# Substitutions in a minibinder against an iron-sulfur cluster biosynthesis protein

Our target is an iron-sulfur cluster biosynthesis family protein from Bacillaceae.

Target sequence: MYIEWTERAAEKIANKVQGKEGYLQLKYDTDGCGCVVSGVTALWLVNEPEEGTEKAETNGIPLYVEKSKMIFLDEVMKIDFVPEVNSFQLKSPNQILNPRMSYFNKI

Starting binder sequence: GNFSEFIVIPRNIPAEDVKDEKDLYEKMEKGFEKILKRAERLISKDKDLVVEPKGFDAVIFRLDGKPWYRIFFVYEIREKQ

Here is the predicted structure of the unmutated complex.
């Protein structure tokens, strides 16, 4: 699994995590209310990577990904930042996984 | 689980990137094929599991005043009988 930070996204996330100690997770938060599982990706800053995560290869800040959630993700993804709406975007070559991806400080 | 699990994978395409209904279905079919191949690779290591395609559909939503398609890809992971 490879996740590329665009230059804008790399700058934005660096500013958000500046002065904080922790790890970044690409979290896949599933809707637990039905028999059909659907989720939303988010960036989580955490004190320690959660159990069952592994480090994905990136061109910048490391990202930890839940092994059990990799089935919902693509093998190659890109994280961009959309200044017009002050939001991250998670995409792949053919489709967008999350057009408005939030960042959360969980420390 | 070790019996059966339905998986829903949402994906998004700006409507402006879609020429017509035929182009939408071709993009969805291509996307589903990739999702199914990846699912098969991820499950192949542990058990005699199979990926069974169930289908896909799209809805229209608006984001920042522009139309988008949200596609729901559905498949089942189950034990081979």
């Amino acid at each position: 699994m490879y996740i590329e930070w665009t230059e804008r996204a790399a700058e934005k996330i660096a500013n958000k995590v500046q002065g904080k100690e922790g790890y970044l997770q690409l979290k896949y938060d599933t809707d637990g209310c039905g028999c059909v599982v659907s989720g939303v990706t988010a960036l989580w800053l955490v004190n320690e990577p959660e159990e069952g995560t592994e480090k994905a290869e990136t061109n910048g800040i490391p990202l930890y990904v839940e092994k059990s959630k990799m089935i919902f993700l693509d093998e190659v993804m890109k994280i961009d930042f959309v200044p017009e709406v002050n939001s991250f975007q998670l995409k792949s070559p053919n489709q967008i996984l999350n057009p408005r991806m939030s960042y959360f400080n969980k420390i | 689980g070790n019996f059966s699990e339905f998986i829903v994978i949402p994906r998004n395409i700006p409507a402006e990137d879609v020429k017509d209904e035929k182009d939408l279905y071709e993009k969805m079919e291509k996307g589903f094929e990739k999702i199914l191949k990846r699912a098969e690779r991820l499950i192949s290591k542990d058990k005699d599991l199979v990926v069974e395609p169930k289908g896909f559909d799209a809805v229209i939503f608006r984001l920042d005043g522009k139309p988008w398609y949200r596609i729901f890809f559905v498949y089942e992971i189950r034990e081979k009988q």

Every structure here, and every rise, fall or tie in the ranking, is a computational estimate rather than a measurement.

## Arg11→Trp and Leu42→Trp

We begin with two tryptophans. The binder's Arg11, on the first strand, forms a salt bridge with target Asp74, hydrogen-bonds to the Phe72 backbone and rests against Gln95 and Leu97. Binder Leu42, on the first helix, touches target Ile71.

This design ranks lower than the start, which remains the current lead. Trp11 lies against target Asn94 and Gln95, and Trp42 against Ser68 and Ile71. Losing the arginine's polar contacts is a plausible cost, though either substitution could be responsible.

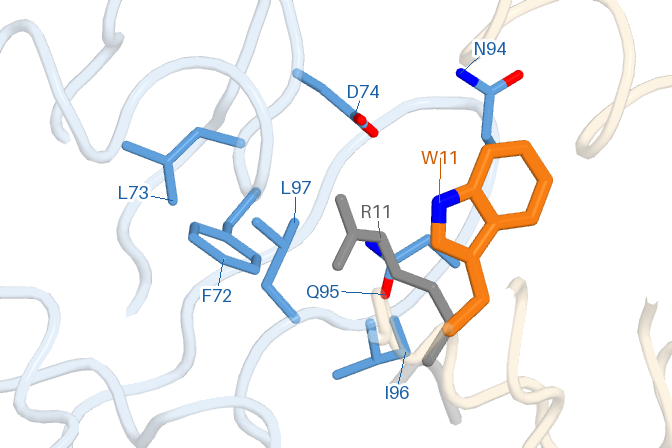
Arg11→Trp near target Phe72, Asp74 and Gln95, with the old side chain gray, the new one orange and target residues blue. Dashes in these pictures mark polar contacts in a single prediction; a bond that most other predictions lack is treated as absent in the text.

## Lys34→Arg and Leu42→Tyr

Now both substitutions are on the binder's helix, where Lys34 just grazes target Asn94 and Leu42 meets Ile71.

The ranking is essentially unchanged, so we keep the starting sequence. Arg34 gains a salt bridge with target Asp74 and a hydrogen bond to Gln95. Tyr42 trades Ile71 for Met70 and hydrogen-bonds to Glu75. Notice that extra polar contacts need not improve a design.

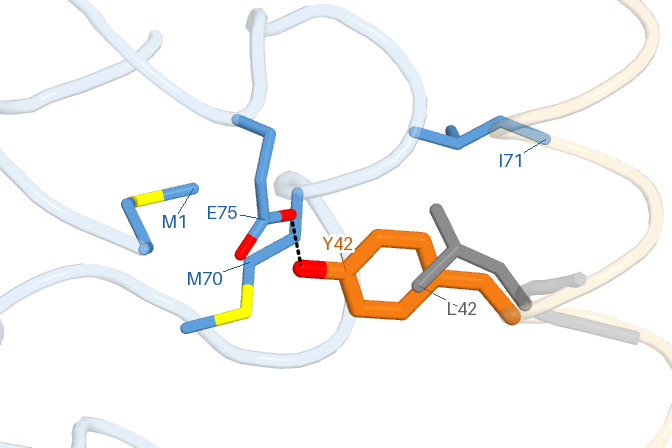
Leu42→Tyr beside target Met70, Ile71 and Glu75.

## Ile13→Ser and Leu63→Gln

Here two hydrophobic side chains become polar. Binder Ile13 leans on target Gln95, while Leu63, on the second strand, lies against target Pro99 and Arg100.

The pair ranks far lower than the current lead, and no reliable bound arrangement emerges. Removing nonpolar surface could harm the interface or the binder's own fold, but we cannot say which position matters more.

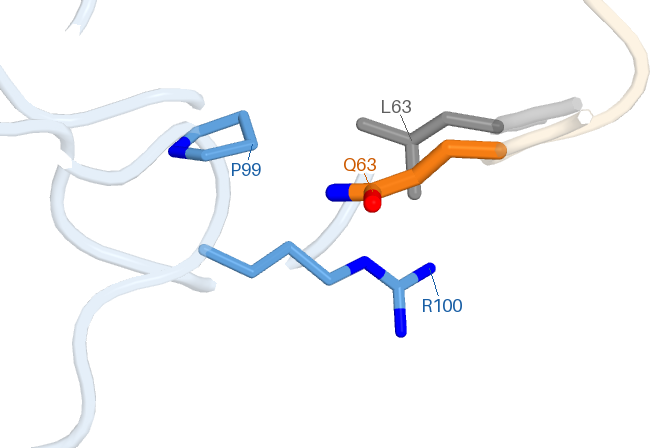
Leu63→Gln with target Pro99 and Arg100.

## Phe73→Ile

On the binder's third strand, Phe73 sits against target Gln95. We replace it with isoleucine.

Down goes the ranking, a long way, and the binder cannot be placed with confidence. Both residues are hydrophobic, so the ring's reach or flat shape probably matters.

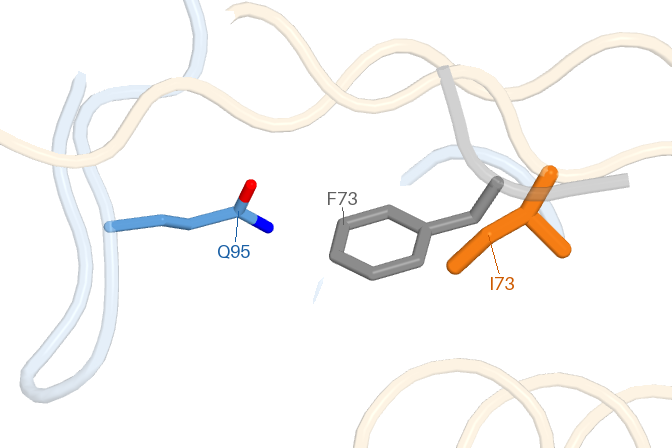
Phe73→Ile next to target Gln95.

## Asn12→Phe

Back on the first strand, binder Asn12 pairs backbone to backbone with target Ile96. It also hydrogen-bonds to the main chain of Ile96 and Leu97, and touches Ile96 and Pro99.

With phenylalanine here, the design ranks far higher and becomes the current lead. The backbone pairing survives, and Phe12 spreads across target Ile96, Leu97, Asn98 and Pro99. Covering this largely nonpolar stretch seems worth more than the asparagine's hydrogen bonds. Farther along the strand, binder Phe6 gains a backbone hydrogen bond with target Cys35 and contact with Val36, while binder Glu5 meets Val37.

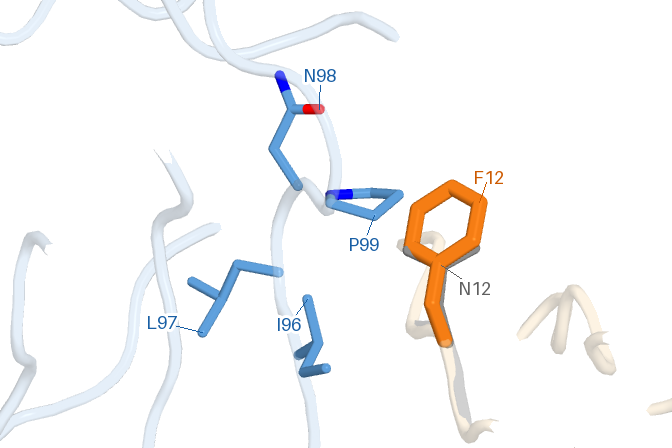
Asn12→Phe alongside target Ile96, Leu97, Asn98 and Pro99.

## Arg38→Ile and Ala39→Tyr

Consider next two neighbors on the binder's helix. Arg38 hydrogen-bonds to the backbone of target Met70 and Leu73, touches Asp74 and forms a salt bridge with Glu75. Ala39 rests on target Ile71.

This design ranks far lower, with no trustworthy model of the complex. Isoleucine cannot supply the arginine's polar interactions, and tyrosine may be too large for the alanine's space. Either could explain the drop.

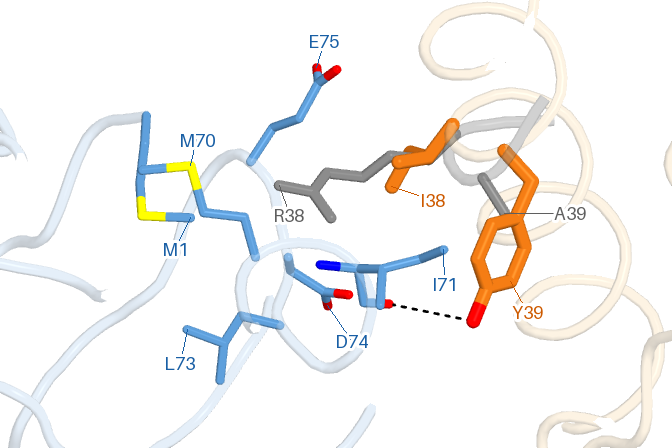
Arg38→Ile and Ala39→Tyr near target Met70, Ile71, Leu73, Asp74 and Glu75.

## Val8→Met and Leu42→Trp

In the current lead, binder Val8 pairs through its backbone with target Val37, and binder Leu42 contacts target Met70 and Ile71.

Together, the substitutions rank far lower. Met8 keeps the pairing and adds a hydrogen bond and contact with target Ser38. Trp42 touches Ser68 and Ile71 and hydrogen-bonds to the Lys67 backbone, but leaves Met70. Binder Phe6 also loses its bond to target Cys35, so the larger side chains may be shifting the fit.

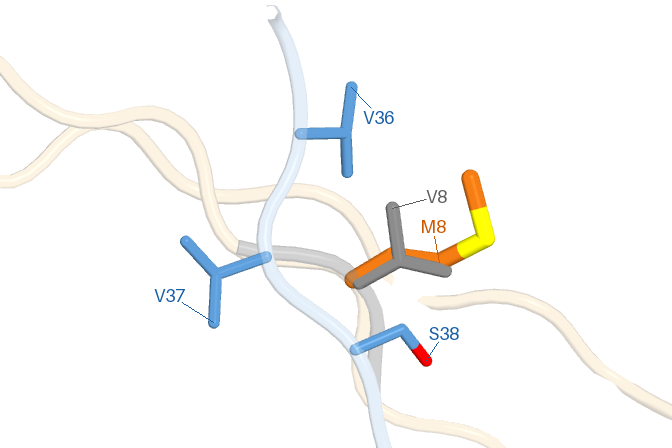
Val8→Met with target Val36, Val37 and Ser38.

## Arg38→His and Trp68→Tyr

We return to binder Arg38, with its backbone hydrogen bonds and its salt bridge to target Glu75. We also replace Trp68, on the third strand, which covers target Ile96 and Pro99.

The result ranks lower than the current lead. His38 keeps the hydrogen bonds to target Met70 and Leu73 but lacks the salt bridge, and the smaller Tyr68 retains only Pro99. Binder Glu5 and Phe6 lose contacts around target Cys35 to Val37 as well. Any of these losses may contribute.

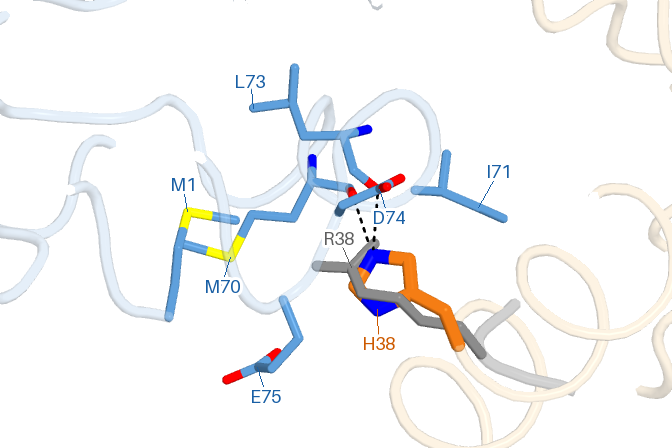
Arg38→His beside target Met70, Leu73, Asp74 and Glu75.

## Ile9→Trp and Ala39→Asn

These two binder residues meet adjacent hydrophobic residues on a target helix: Ile9 touches Phe72, and Ala39 touches Ile71.

The design ranks far lower, and its position on the target is uncertain. Tryptophan may crowd this patch, or asparagine may bring an unsatisfied polar group into it.

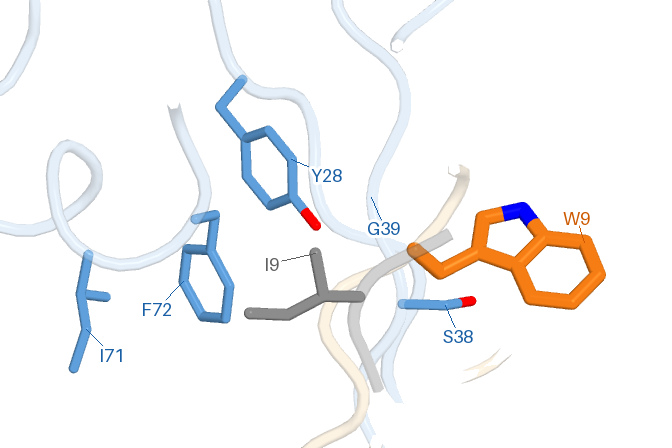
Ile9→Trp near target Tyr28, Ser38, Gly39, Ile71 and Phe72.

## Lys34→Glu and Arg38→Tyr

What about the positive charges on the binder's helix? Lys34 only brushes target Asn94, whereas Arg38 engages Glu75 and the backbone of Met70 and Leu73.

Replacing both gives a design that ranks lower. Glu34 hydrogen-bonds to target Asn94. Tyr38 lies against Leu73, Asp74 and Glu75, but makes neither the salt bridge nor the backbone hydrogen bonds. The acidic target loop probably prefers a positive partner.

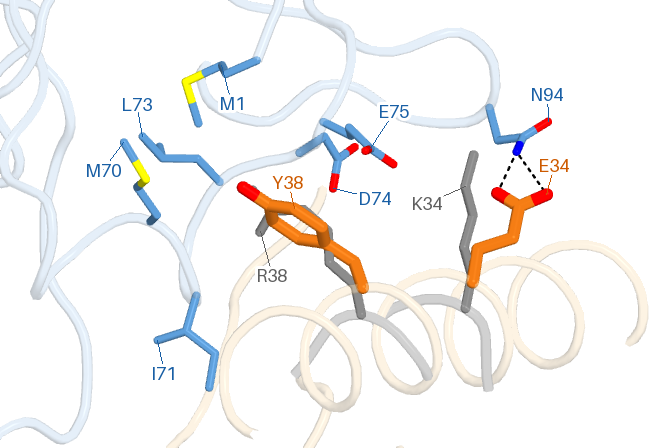
Lys34→Glu and Arg38→Tyr with target Leu73, Asp74, Glu75 and Asn94.

## Arg11→Glu and Ile13→Ser

On the first strand again, we reverse the charge of binder Arg11, which pairs with target Asp74 and bonds to the Phe72 backbone. We also shorten Ile13, which touches target Gln95.

This one ranks far lower and yields no dependable complex. Glutamate would likely be repelled by Asp74. But remember that Ser13 appeared in an earlier large drop, so charge may be only part of the story.

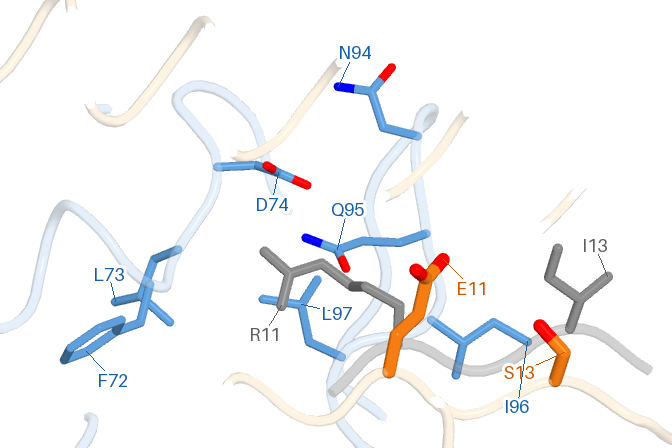
Arg11→Glu and Ile13→Ser near target Phe72, Asp74, Gln95 and Leu97.

## Phe6→Leu and Phe73→Leu

Two binder rings now become leucines. Phe6 pairs through its backbone with target Cys35 and Val37 and touches Val36, while Phe73 meets target Gln95.

Against the current lead, the design ranks lower. Leu6 preserves those contacts, but Leu73 scarcely reaches Gln95. That fits the isoleucine result and suggests position 73 benefits from the ring, although Leu6 may share the cost.

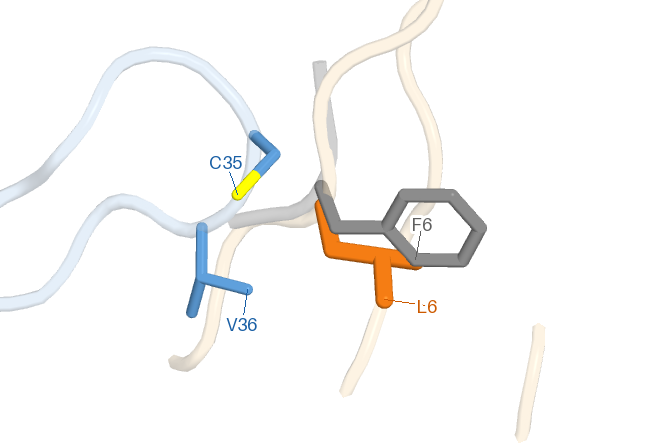
Phe6→Leu beside target Cys35 and Val36.

## Ile7→Gln

Binder Ile7, on the first strand, nestles against target Ile71 and Phe72.

Glutamine alone is enough to make the design rank far lower. Gln7 leaves Ile71 and hardly meets Phe72, and binder Glu5 and Phe6 lose contacts around target Cys35 to Val37. The isoleucine apparently both covers the hydrophobic patch and steadies this end of the strand.

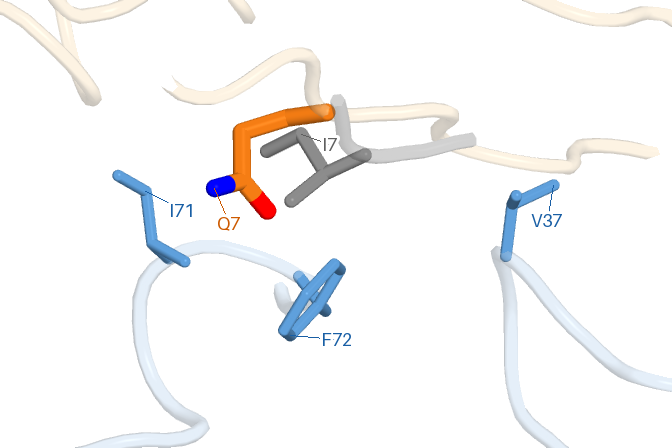
Ile7→Gln with target Val37, Ile71 and Phe72.

## Leu63→Trp

Next we enlarge binder Leu63, which rests against target Pro99 and Arg100.

The substitution ranks far lower. Trp63 touches the same target residues, and elsewhere target Val36 merely exchanges binder Phe6 for Val8. These contacts do not explain so large a drop, though the extra bulk may fit poorly.

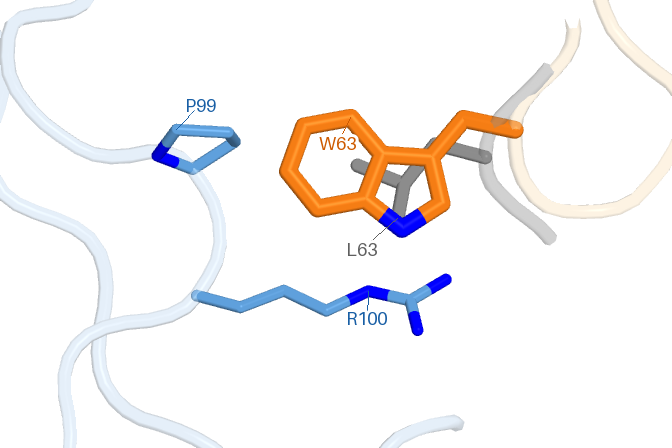
Leu63→Trp next to target Pro99 and Arg100.

## Lys34→Arg and Asp64→Glu

Both substitutions here keep the charge and extend the reach. Binder Lys34 skims target Asn94, and Asp64, in a binder loop, forms a salt bridge with target Arg100.

This design ranks higher and takes over as the current lead. Arg34 makes a salt bridge with target Asp74, while Glu64 keeps the bridge to Arg100 and adds contact with Val85. Longer side chains seem to suit these sites. Neither is tested alone, however, and Arg34 earlier brought no net gain alongside Tyr42.

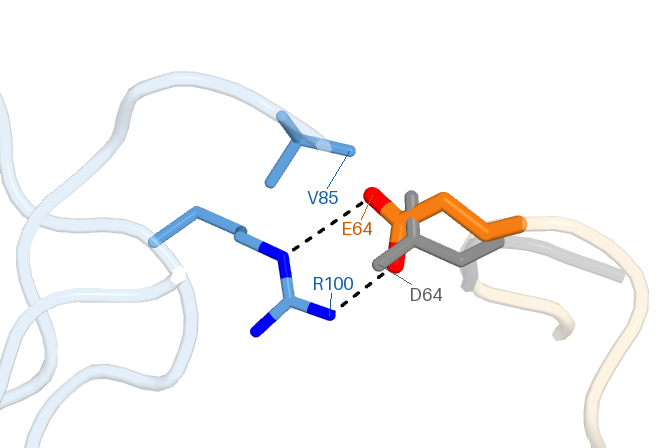
Asp64→Glu with target Val85 and Arg100.

## Leu42→Asp

On the helix, binder Leu42 covers target Met70 and Ile71. We put aspartate in its place.

The design ranks far lower, with no convincing placement on the target. A short, charged side chain probably pays heavily for shedding water against these nonpolar residues.

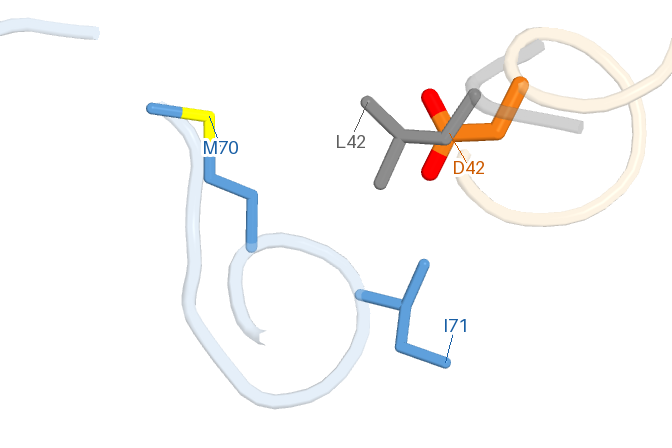
Leu42→Asp beside target Met70 and Ile71.

## What this target wants from a binder

The best design carries Asn12→Phe, Lys34→Arg and Asp64→Glu. It ranks far higher than the start, and its interface is predicted with confidence.

Final binder sequence: GNFSEFIVIPRFIPAEDVKDEKDLYEKMEKGFERILKRAERLISKDKDLVVEPKGFDAVIFRLEGKPWYRIFFVYEIREKQ

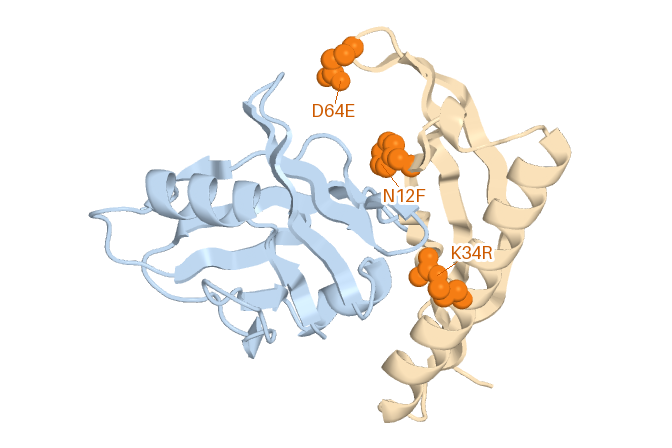
The final complex, with the target pale blue, the binder pale orange and the side chains that differ from the start shown as orange spheres.

So what do the predictions favor? First, hydrophobic cover in two places. Binder Ile7, Ile9, Ala39 and Leu42 meet the target's Met70, Ile71 and Phe72. Binder Phe12, Pro14, Leu63 and Trp68 cover the stretch from target Ile96 to Arg100, with Phe73 against Gln95. The ring at position 12 is the clearest single gain.

Second, they favor a first strand that pairs with the target's backbone, joining binder Phe6 and Val8 to target Cys35 and Val37, and binder Phe12 to target Ile96.

Third, they favor complementary charges with long reach: arginines at binder positions 11, 34 and 38 facing target Asp74 and Glu75, and glutamate at 64 facing Arg100. This evidence comes from paired substitutions, so individual contributions remain uncertain.

The predictions argue most directly against glutamine at binder position 7, aspartate at 42, tryptophan at 63 and isoleucine at 73. Every design that removes Arg11 or Arg38, enlarges Ala39, or introduces Ser13 or Trp42 also ranks lower, though always with a second substitution present.